The binder covers a patch of a carbonic anhydrase from Malpighiales where two stretches of the chain, far apart in sequence, lie side by side. One presents mostly nonpolar side chains along a loop and a helix, while the other is polar and charged. The binder is a nanobody of 116 residues, numbered sequentially along the chain rather than by an antibody scheme. Every structure and outcome here comes from computational prediction, and nothing has been measured in a laboratory.

Target sequence: MLSLLIDILVHISILSESSYHLLPPSPSNMLLYIEATGRGPSKWGQLDPKWKACGDGKSQSPIDLLHQNVKVLCGQQDQLRRDYKPANATIISRGHDIMVSWKGDAGKISINGTDYNLQHSHWHVPSEHTINGKKFDLELHIVHVNSLGEAAAVVGILYKYGKPDPFLSKLFPSIKSVTKQEKSLGILDPNKIVFGSRKSYRYIGSLSTPPCTEGVIWTVVKKVRTVSREQVQLLRDVVDDGYQANARPIQALNGRAVYSCSIRDRDL

Starting nanobody: QLQLVESGGGLVQAGGSLRLSCTASGSNYHMGWFRQGPGKEREFVAYINSNGSRIYYADSVKGRFTISRDNAKNTLYLQMNSLKSEDTAVYYCAALDSRRNTFDVWGKGTRVTVSS

Predicted structure:
């Protein structure tokens, strides 16, 4: 009886952790982005049974967004409709990256009549997606969950060095003091994340970190925005050692279609 | 240019111990030990970050080898205990380029032979 209760409690804890986090247990002691250690991205599918999709999945992310492979405009129902609102937010270092989470209802996106609630955003240095083989200096991921709380739709924004990004400028003091414990940002308006364009690439892919779960709707904004070298260096300075470069290499398209889709605000 | 020089290699009997050193011409590098056995590809042994707070071992050496550093002397160490014949290799230290996640600077290596 005691053994069964302990097993149930451990099972509940494991499920809760894996359902709300995109990274493996104990990431602080794992060098997941250094191939020479035998634990880099090419080996992720072999490191944990839960990560098999990283090695054998056929719909993986990121991809090269090669313009000659963009076949068709999305239908109107497949356009992304954005309906964000201000909510309390927190910031944390997860070790492998920096994450901003909205606590409570920060709104949603809608694709094909399905709503995906805004959960969090995080950054990769350098970019994960490429355009015509070109890698960029930063990528922001805005992660949205389905009705089961699973990460299901991600908006990607690409940056090259240039003028400072306003969203990162607002967060700069908080990122500078970030720790492994959540810190309140107060009310944060996710509409302050500037997309810069209503045009996007759309495809079906995966989480770009273990467990690399497939079935994720990707919308990558076509406009490459700017970010300052100082802002990118801050993000590198505050992650754990071995994560200053935390981009997964591009994955095979495997015959998947890439569409051109519009982004609209819901009130329009 | 960063230079790395290993020392402390030699012949040792199985079950024995040996301490390798790596002297660097500069500081503030994340460092690793690697080895290449006869007819084998080079393999990872151990990693230590620049201030020594993060350490990782390959499974084949965990519990037997200890990586450490003395930053005042710009020196990296590998204490190898309970040596086995399969530990016979040329041992290299290397410095990480953290912006690329690659080990770009290597020493010339020091030979360790474990006899049965």
């Amino acid at each position: 009886m005691l053994s069964l209760l302990i097993d149930i409690l451990v099972h509940i804890s494991i499920l809760s952790e894996s359902s709300y986090h995109l990274l493996p247990p104990s990431p602080s002691n794992m060098l997941l982005y250094i191939e020479a250690t035998g634990r880099g991205p090419s080996k992720w599918g072999q490191l944990d049974p839960k990560w098999k999709a990283c090695g054998d999945g056929k719909s993986q992310s990121p991809i090269d967004l090669l313009h000659q492979n963009v076949k068709v405009l999305c239908g109107q129902q497949d356009q992304l409709r954005r309906d964000y609102k201000p909510a309390n937010a927190t910031i944390i270092s997860r070790g492998h990256d920096i994450m901003v989470s909205w606590k409570g209802d920060a709104g949603k996106i809608s694709i094909n009549g399905t709503d995906y609630n805004l959960q969090h955003s995080h950054w990769h240095v350098p970019s994960e997606h490429t355009i015509n083989g070109k890698k960029f200096d930063l990528e922001l991921h805005i992660v949205h969950v389905n009705s089961l709380g699973e990460a299901a739709a991600v908006v990607g924004i690409l940056y090259k060095y240039g003028k400072p990004d306003p969203f990162l400028s607002k967060l700069f003091p908080s990122i500078k003091s970030v720790t492994k414990q959540e810190k309140s940002l107060g009310i944060l308006d996710p509409n302050k994340i500037v997309f810069g364009s209503r045009k996007s690439y759309r495809y079906i892919g995966s989480l770009s970190t273990p467990p690399c779960t497939e079935g994720v709707i990707w919308t990558v904004v076509k406009k490459v925005r700017t970010v300052s070298r100082e802002q990118v260096q801050l993000l590198r300075d505050v992650v754990d050692d071995g994560y200053q470069a935390n981009a997964r290499p591009i994955q095979a398209l495997n015959g998947r279609a890439v569409y051109s889709c519009s982004i609209r605000d819901r009130d329009l | 240019q960063l230079q790395l020089v290993e020392s402390g290699g030699g012949l040792v009997q199985a079950g024995g111990s040996l301490r390798l050193s790596c002297t660097a011409s500069g500081s503030n590098y994340h460092m690793g030990w690697f080895r290449q056995g006869p007819g084998k590809e080079r393999e990872f042994v151990a990693y230590i970050n620049s201030n020594g707070s993060r350490i990782y071992y390959a499974d084949s050496v965990k519990g037997r080898f200890t990586i450490s550093r003395d930053n005042a002397k710009n020196t990296l160490y590998l204490q190898m205990n309970s040596l086995k014949s399969e530990d016979t290799a040329v041992y290299y230290c290397a410095a990480l380029d953290s912006r690329r996640n690659t080990f770009d600077v290597w020493g010339k290596g020091t030979r360790v032979t474990v006899s049965s």

On the nonpolar side, binder Y47 and Y56 rest on target L31, with Y56 also reaching target R39. Binder L96 and F103 cover target I34, binder F34 and F103 meet target A36, and binder F44 lies against target T37. On the polar side, binder H30 and N49 contact target D241, and binder R54 forms a salt bridge with target D240. Binder N101 links the two stretches through hydrogen bonds to the target backbone at Y33 and A245. Each design is made by editing the best nanobody so far, called the parent, and is judged against it.

The first design, Y47R with L96I, is computed to be strongly unfavorable. In the parent these positions cover target L31 and I34, but the variant cannot be placed reliably, so its contacts are unknown. A charge beside leucine, or a differently branched side chain beside isoleucine, could plausibly spoil the nonpolar fit.

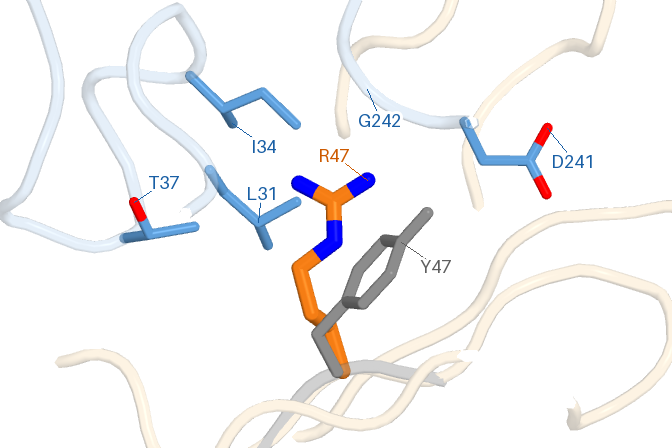
Y47R is shown with the variant laid onto the parent's pose, the old side chain in gray, the new in orange, and target residues including L31, I34 and T37 in blue. Each close-up shows one of several predicted models, with close polar atoms joined by dashes; a bond that most other predictions lack is treated as absent in the text.

Pairing S98V with N101F is computed to be highly unfavorable, and again no dependable pose emerges. Binder S98 only grazes target Q244 and A245, whereas N101 bonds to the target backbone. A phenylalanine side chain cannot make those hydrogen bonds, so N101F is the likelier cause, though it is not tested alone.

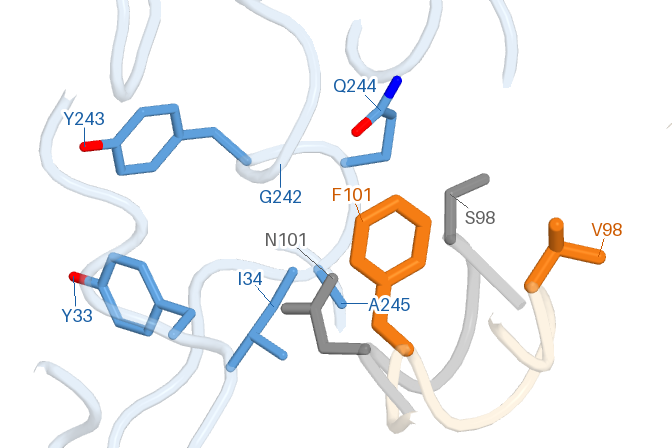
N101F and S98V are shown with target Y33, I34, Q244 and A245.

L96K with R99I is also computed to be very unfavorable. The lysine still lies against target I34, and the isoleucine, like the arginine before it, merely brushes target R236 and A245. The contacts change too little to explain the result, although holding a charged amine against a hydrocarbon surface may be costly.

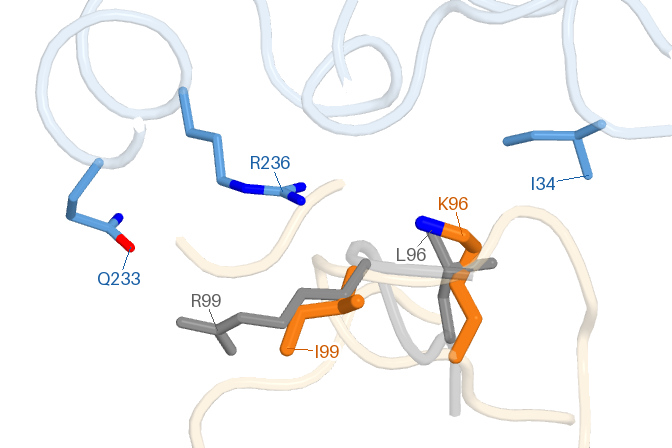
R99I and L96K are shown with target I34, Q233 and R236.

For Y47P with N49R, the effect is computed to be strongly unfavorable. Proline scarcely reaches target L31, which the tyrosine covers. Arginine stays against target D241 but loses the asparagine's hydrogen bond and forms no salt bridge in return, a reminder that neighboring opposite charges need not pair. Added contact between binder N101 and target A245 evidently does not compensate.

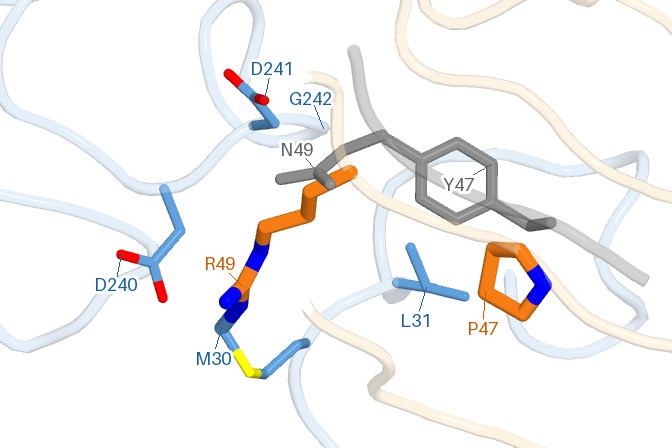
N49R and Y47P are shown with target L31, D240 and D241.

The design carrying H30I and S98T is computed to be favorable and becomes the parent. Isoleucine keeps the histidine's contact with target D241, while threonine, larger than serine by a methyl group, settles against target Q244. The hydrogen bond to target D241 passes from binder N49 to binder S50. A closer fit on the polar side may explain the gain, but neither edit can be credited separately.

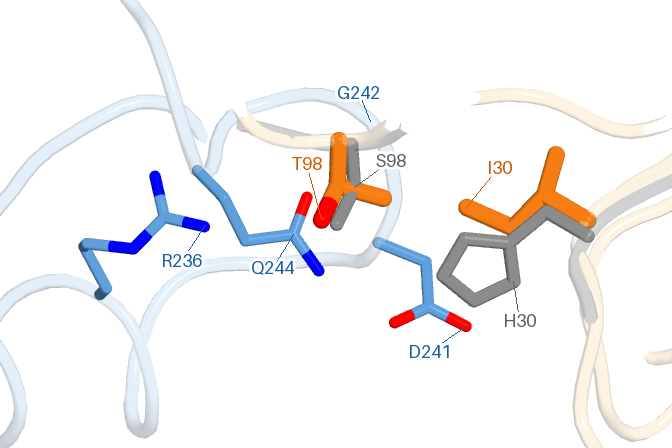
S98T and H30I are shown with target R236, D241 and Q244.

N49K together with T98Y is computed to be highly unfavorable. The parent's residues lie against target D241 and Q244, and the variant has no trustworthy placement. Both replacements are considerably longer, so crowding is a reasonable guess.

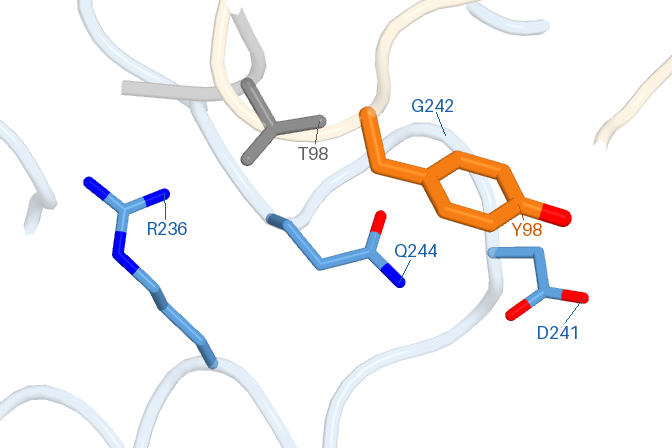
T98Y is shown with target R236, D241, G242 and Q244.

Combining S50K with R99Y is computed to be favorable, and both edits are carried forward. In place of the serine's hydrogen bond, lysine bonds to target D241 through its backbone and also lies against that residue. Tyrosine keeps the contact that binder R99 now makes with target R236, but without setting two positive charges together. Either the fuller contact or the relief of repulsion could contribute.

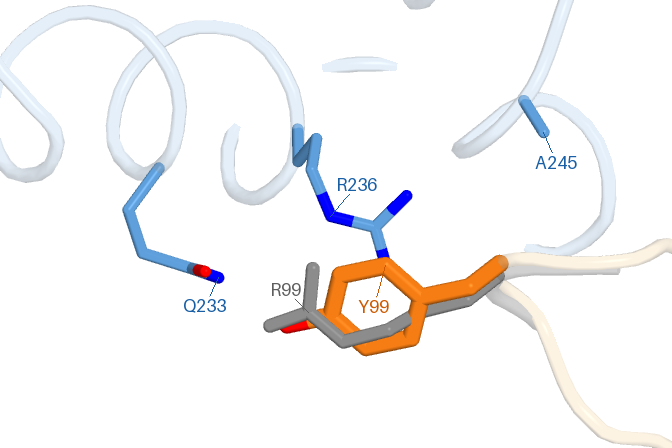
R99Y is shown with target Q233, R236 and A245.

Y47H with Y56R is computed to be unfavorable by a wide margin. Histidine still touches target L31 and adds target T37. Binder Y56, which in this parent covers target L31 and hydrogen bonds to target R39, gives way to an arginine that does neither. It bonds to the backbone of target T37 instead, with its charge close to that of R39. Backbone hydrogen bonds from binder K50 and T98 also disappear, suggesting a disturbance that spreads to the polar side.

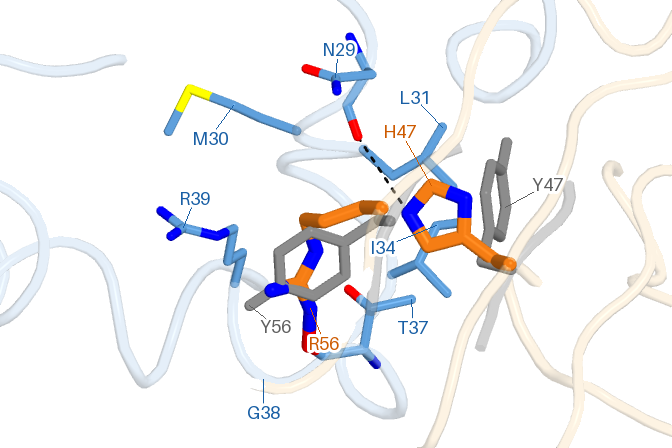
Y56R and Y47H are shown with target L31, T37 and R39.

The pair K50H and R54Y is computed to be about neutral, so the parent stays. Histidine retains the backbone hydrogen bond to target D241 and adds a side-chain bond. Tyrosine gives up the salt bridge with target D240, removes a like charge near target K180 and leans on target L31. Binder Y56 also loses its bond to target R39. These gains and losses may simply cancel.

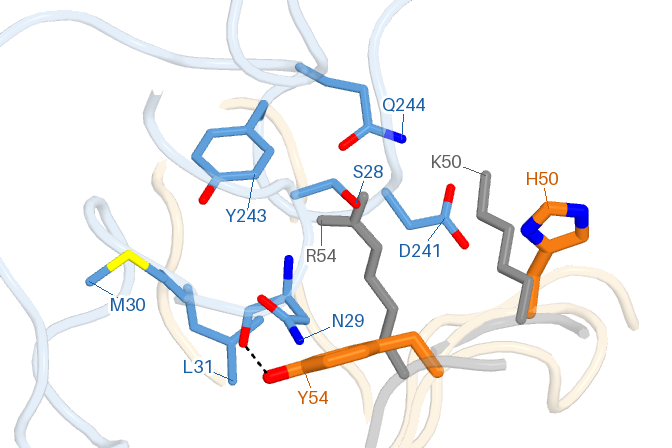
R54Y and K50H are shown with target M30, L31, D241 and Q244.

With Y47S and Y99I, the result is computed to be very unfavorable. Serine hardly reaches target L31, and isoleucine only skims target R236 and A245. Each edit replaces a broad ring with a smaller group, and the lost coverage probably accounts for the decline.

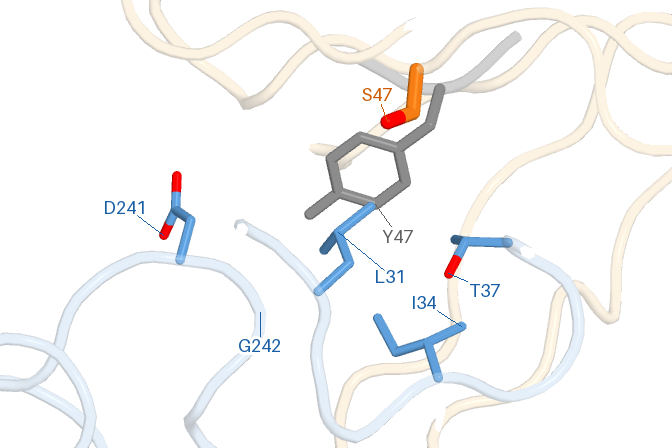
Y47S is shown with target L31, I34 and T37.

K50Q with L96I is computed to be strongly unfavorable. Glutamine makes only glancing contact with target D241, which now hydrogen bonds to binder N49 instead, while isoleucine remains on target I34. Binder Y56 leaves target R39 for target M30, and binder T98 loses its backbone bond to target R236. Both designs containing L96I fare badly, which casts suspicion on this conservative edit without isolating it.

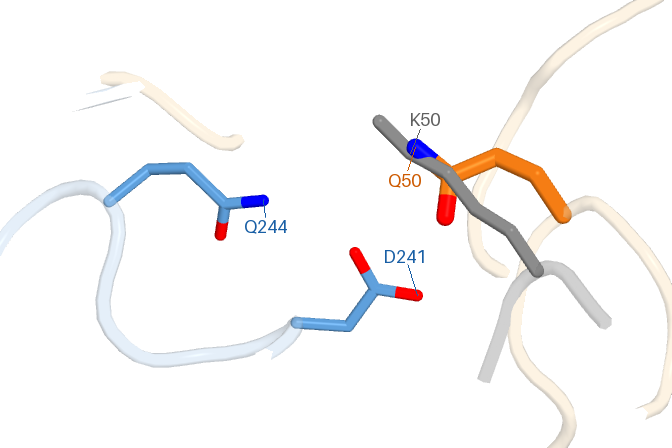
K50Q is shown with target D241 and Q244.

Restoring two starting residues through T98S and Y99R is computed to make little difference, and the parent is retained. Serine keeps the contact with target Q244 but lacks the threonine's hydrogen bonds to target R236. Arginine brings its charge back near R236 while gaining a hydrogen bond to target Q233, a possible compensation. Binder T98 and Y99 thus appear dispensable as a pair, at least with I30 and K50 present.

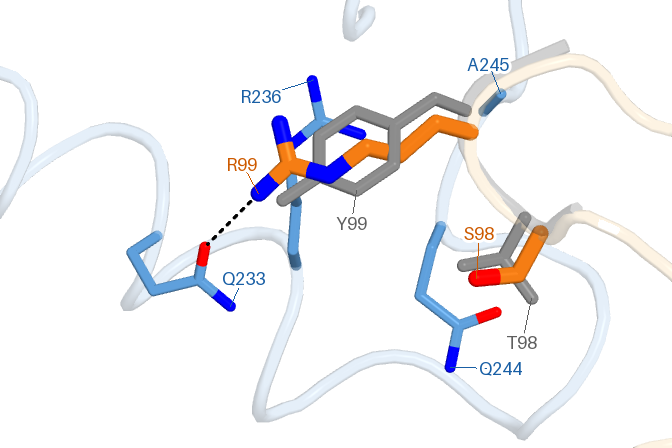
Y99R and T98S are shown with target Q233, R236 and Q244.

The design with K50R and Y56K is computed to be unfavorable. Arginine preserves the contacts with target D241 and adds a salt bridge. Lysine at 56 still touches target L31 and R39, but trades the hydrogen bond to R39 for a close approach of like charges. That penalty plausibly outweighs the new ion pair.

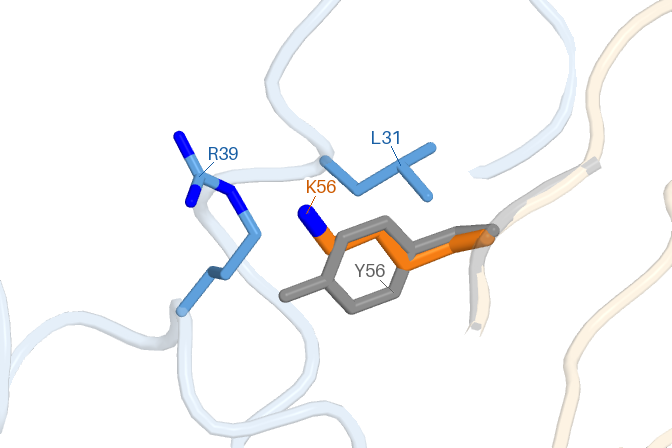
Y56K is shown with target L31 and R39, the parent laid onto the variant's pose.

Y47F with N101H is computed to be highly unfavorable. The contacts do not explain this: phenylalanine keeps target L31 and adds target M30, and histidine keeps the bonds to the target backbone while adding another at G242. The tyrosine hydroxyl or the compactness of asparagine may matter, and more contacts clearly do not guarantee a better prediction.

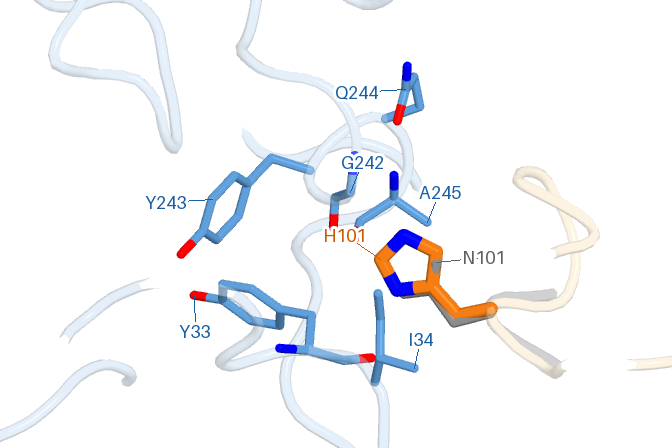
N101H is shown with target Y33, I34, G242 and A245.

When Y56N accompanies N101Y, the change is computed to be very unfavorable, leaving no reliable bound arrangement. Asparagine may be too short and polar to span target L31 and R39, and tyrosine too bulky for the place between target Y33 and A245.

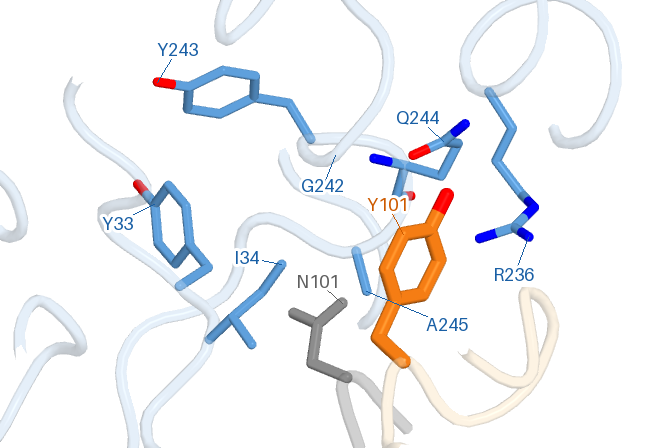
N101Y is shown with target Y33, I34 and A245, the variant laid onto the parent's pose.

L96Y with T98N is likewise computed to be strongly unfavorable, and the variant's position on the target is uncertain. A ring may overfill the leucine's place against target I34, while asparagine may fail to reproduce the threonine's contacts with target R236 and Q244.

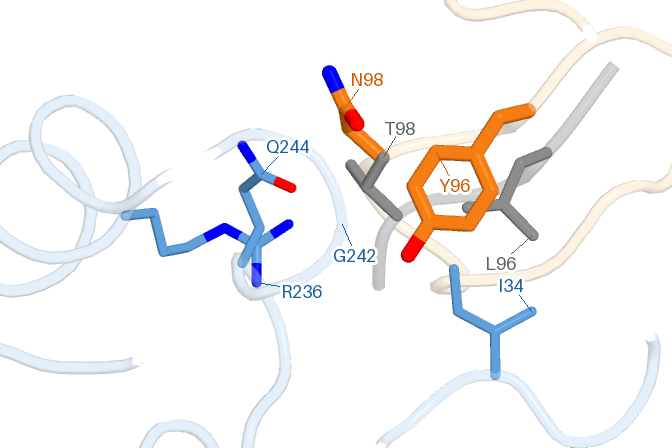
T98N and L96Y are shown with target I34, R236 and Q244.

R54S together with Y56L is computed to be favorable, and both edits are kept. Serine makes no persistent contact, so the salt bridge with target D240 goes, along with the like charge near target K180. Leucine gives up the hydrogen bond to target R39 but nestles against target L31, T37 and R39. A compact, uncharged side chain may suit this spot better, though reduced repulsion at 54 could also contribute.

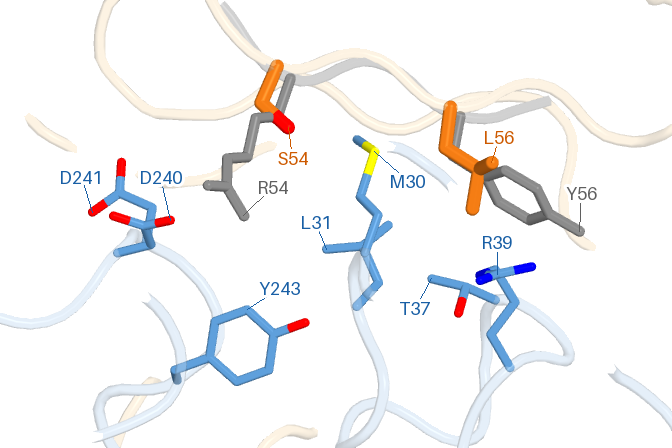
Y56L and R54S are shown with target L31, T37, R39 and D240.

This design is the best overall. It carries H30I, S50K, R54S, Y56L, S98T and R99Y, a combination computed to be strongly favorable relative to the start, and its interface is predicted with confidence.

Final nanobody: QLQLVESGGGLVQAGGSLRLSCTASGSNYIMGWFRQGPGKEREFVAYINKNGSSILYADSVKGRFTISRDNAKNTLYLQMNSLKSEDTAVYYCAALDTYRNTFDVWGKGTRVTVSS

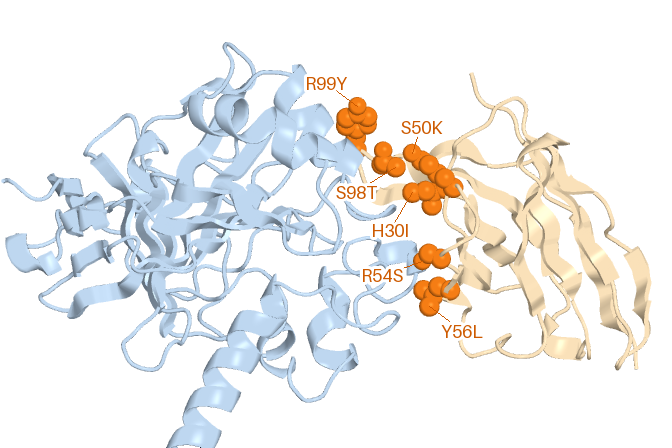
The whole final complex is shown with the target in pale blue, the binder in pale orange, and side chains that differ from the start as orange spheres.

Against this target, the predictions favor an uncharged, well-fitted cover for the nonpolar stretch: binder Y47 and L56 on target L31, binder L96 on target I34, and binder F34, F44 and F103, which are never varied, around target A36 and T37. They also favor asparagine at binder position 101, joining the backbones of both stretches. Every design that alters binder Y47, N49, L96 or N101 fares far worse, although paired edits leave the individual costs uncertain.

On the polar side, the predictions favor binder I30, N49 and K50 around target D241, with histidine apparently tolerated at 50. Binder T98 and Y99 fit against target Q244 and R236, though serine and arginine together serve about as well, and position 54 needs no salt bridge. The changes to avoid, as modelled, are positive charge at binder position 56 beside target R39, small or charged residues at 47, long basic residues at 49, altered shape or charge at 96, and rings at 101.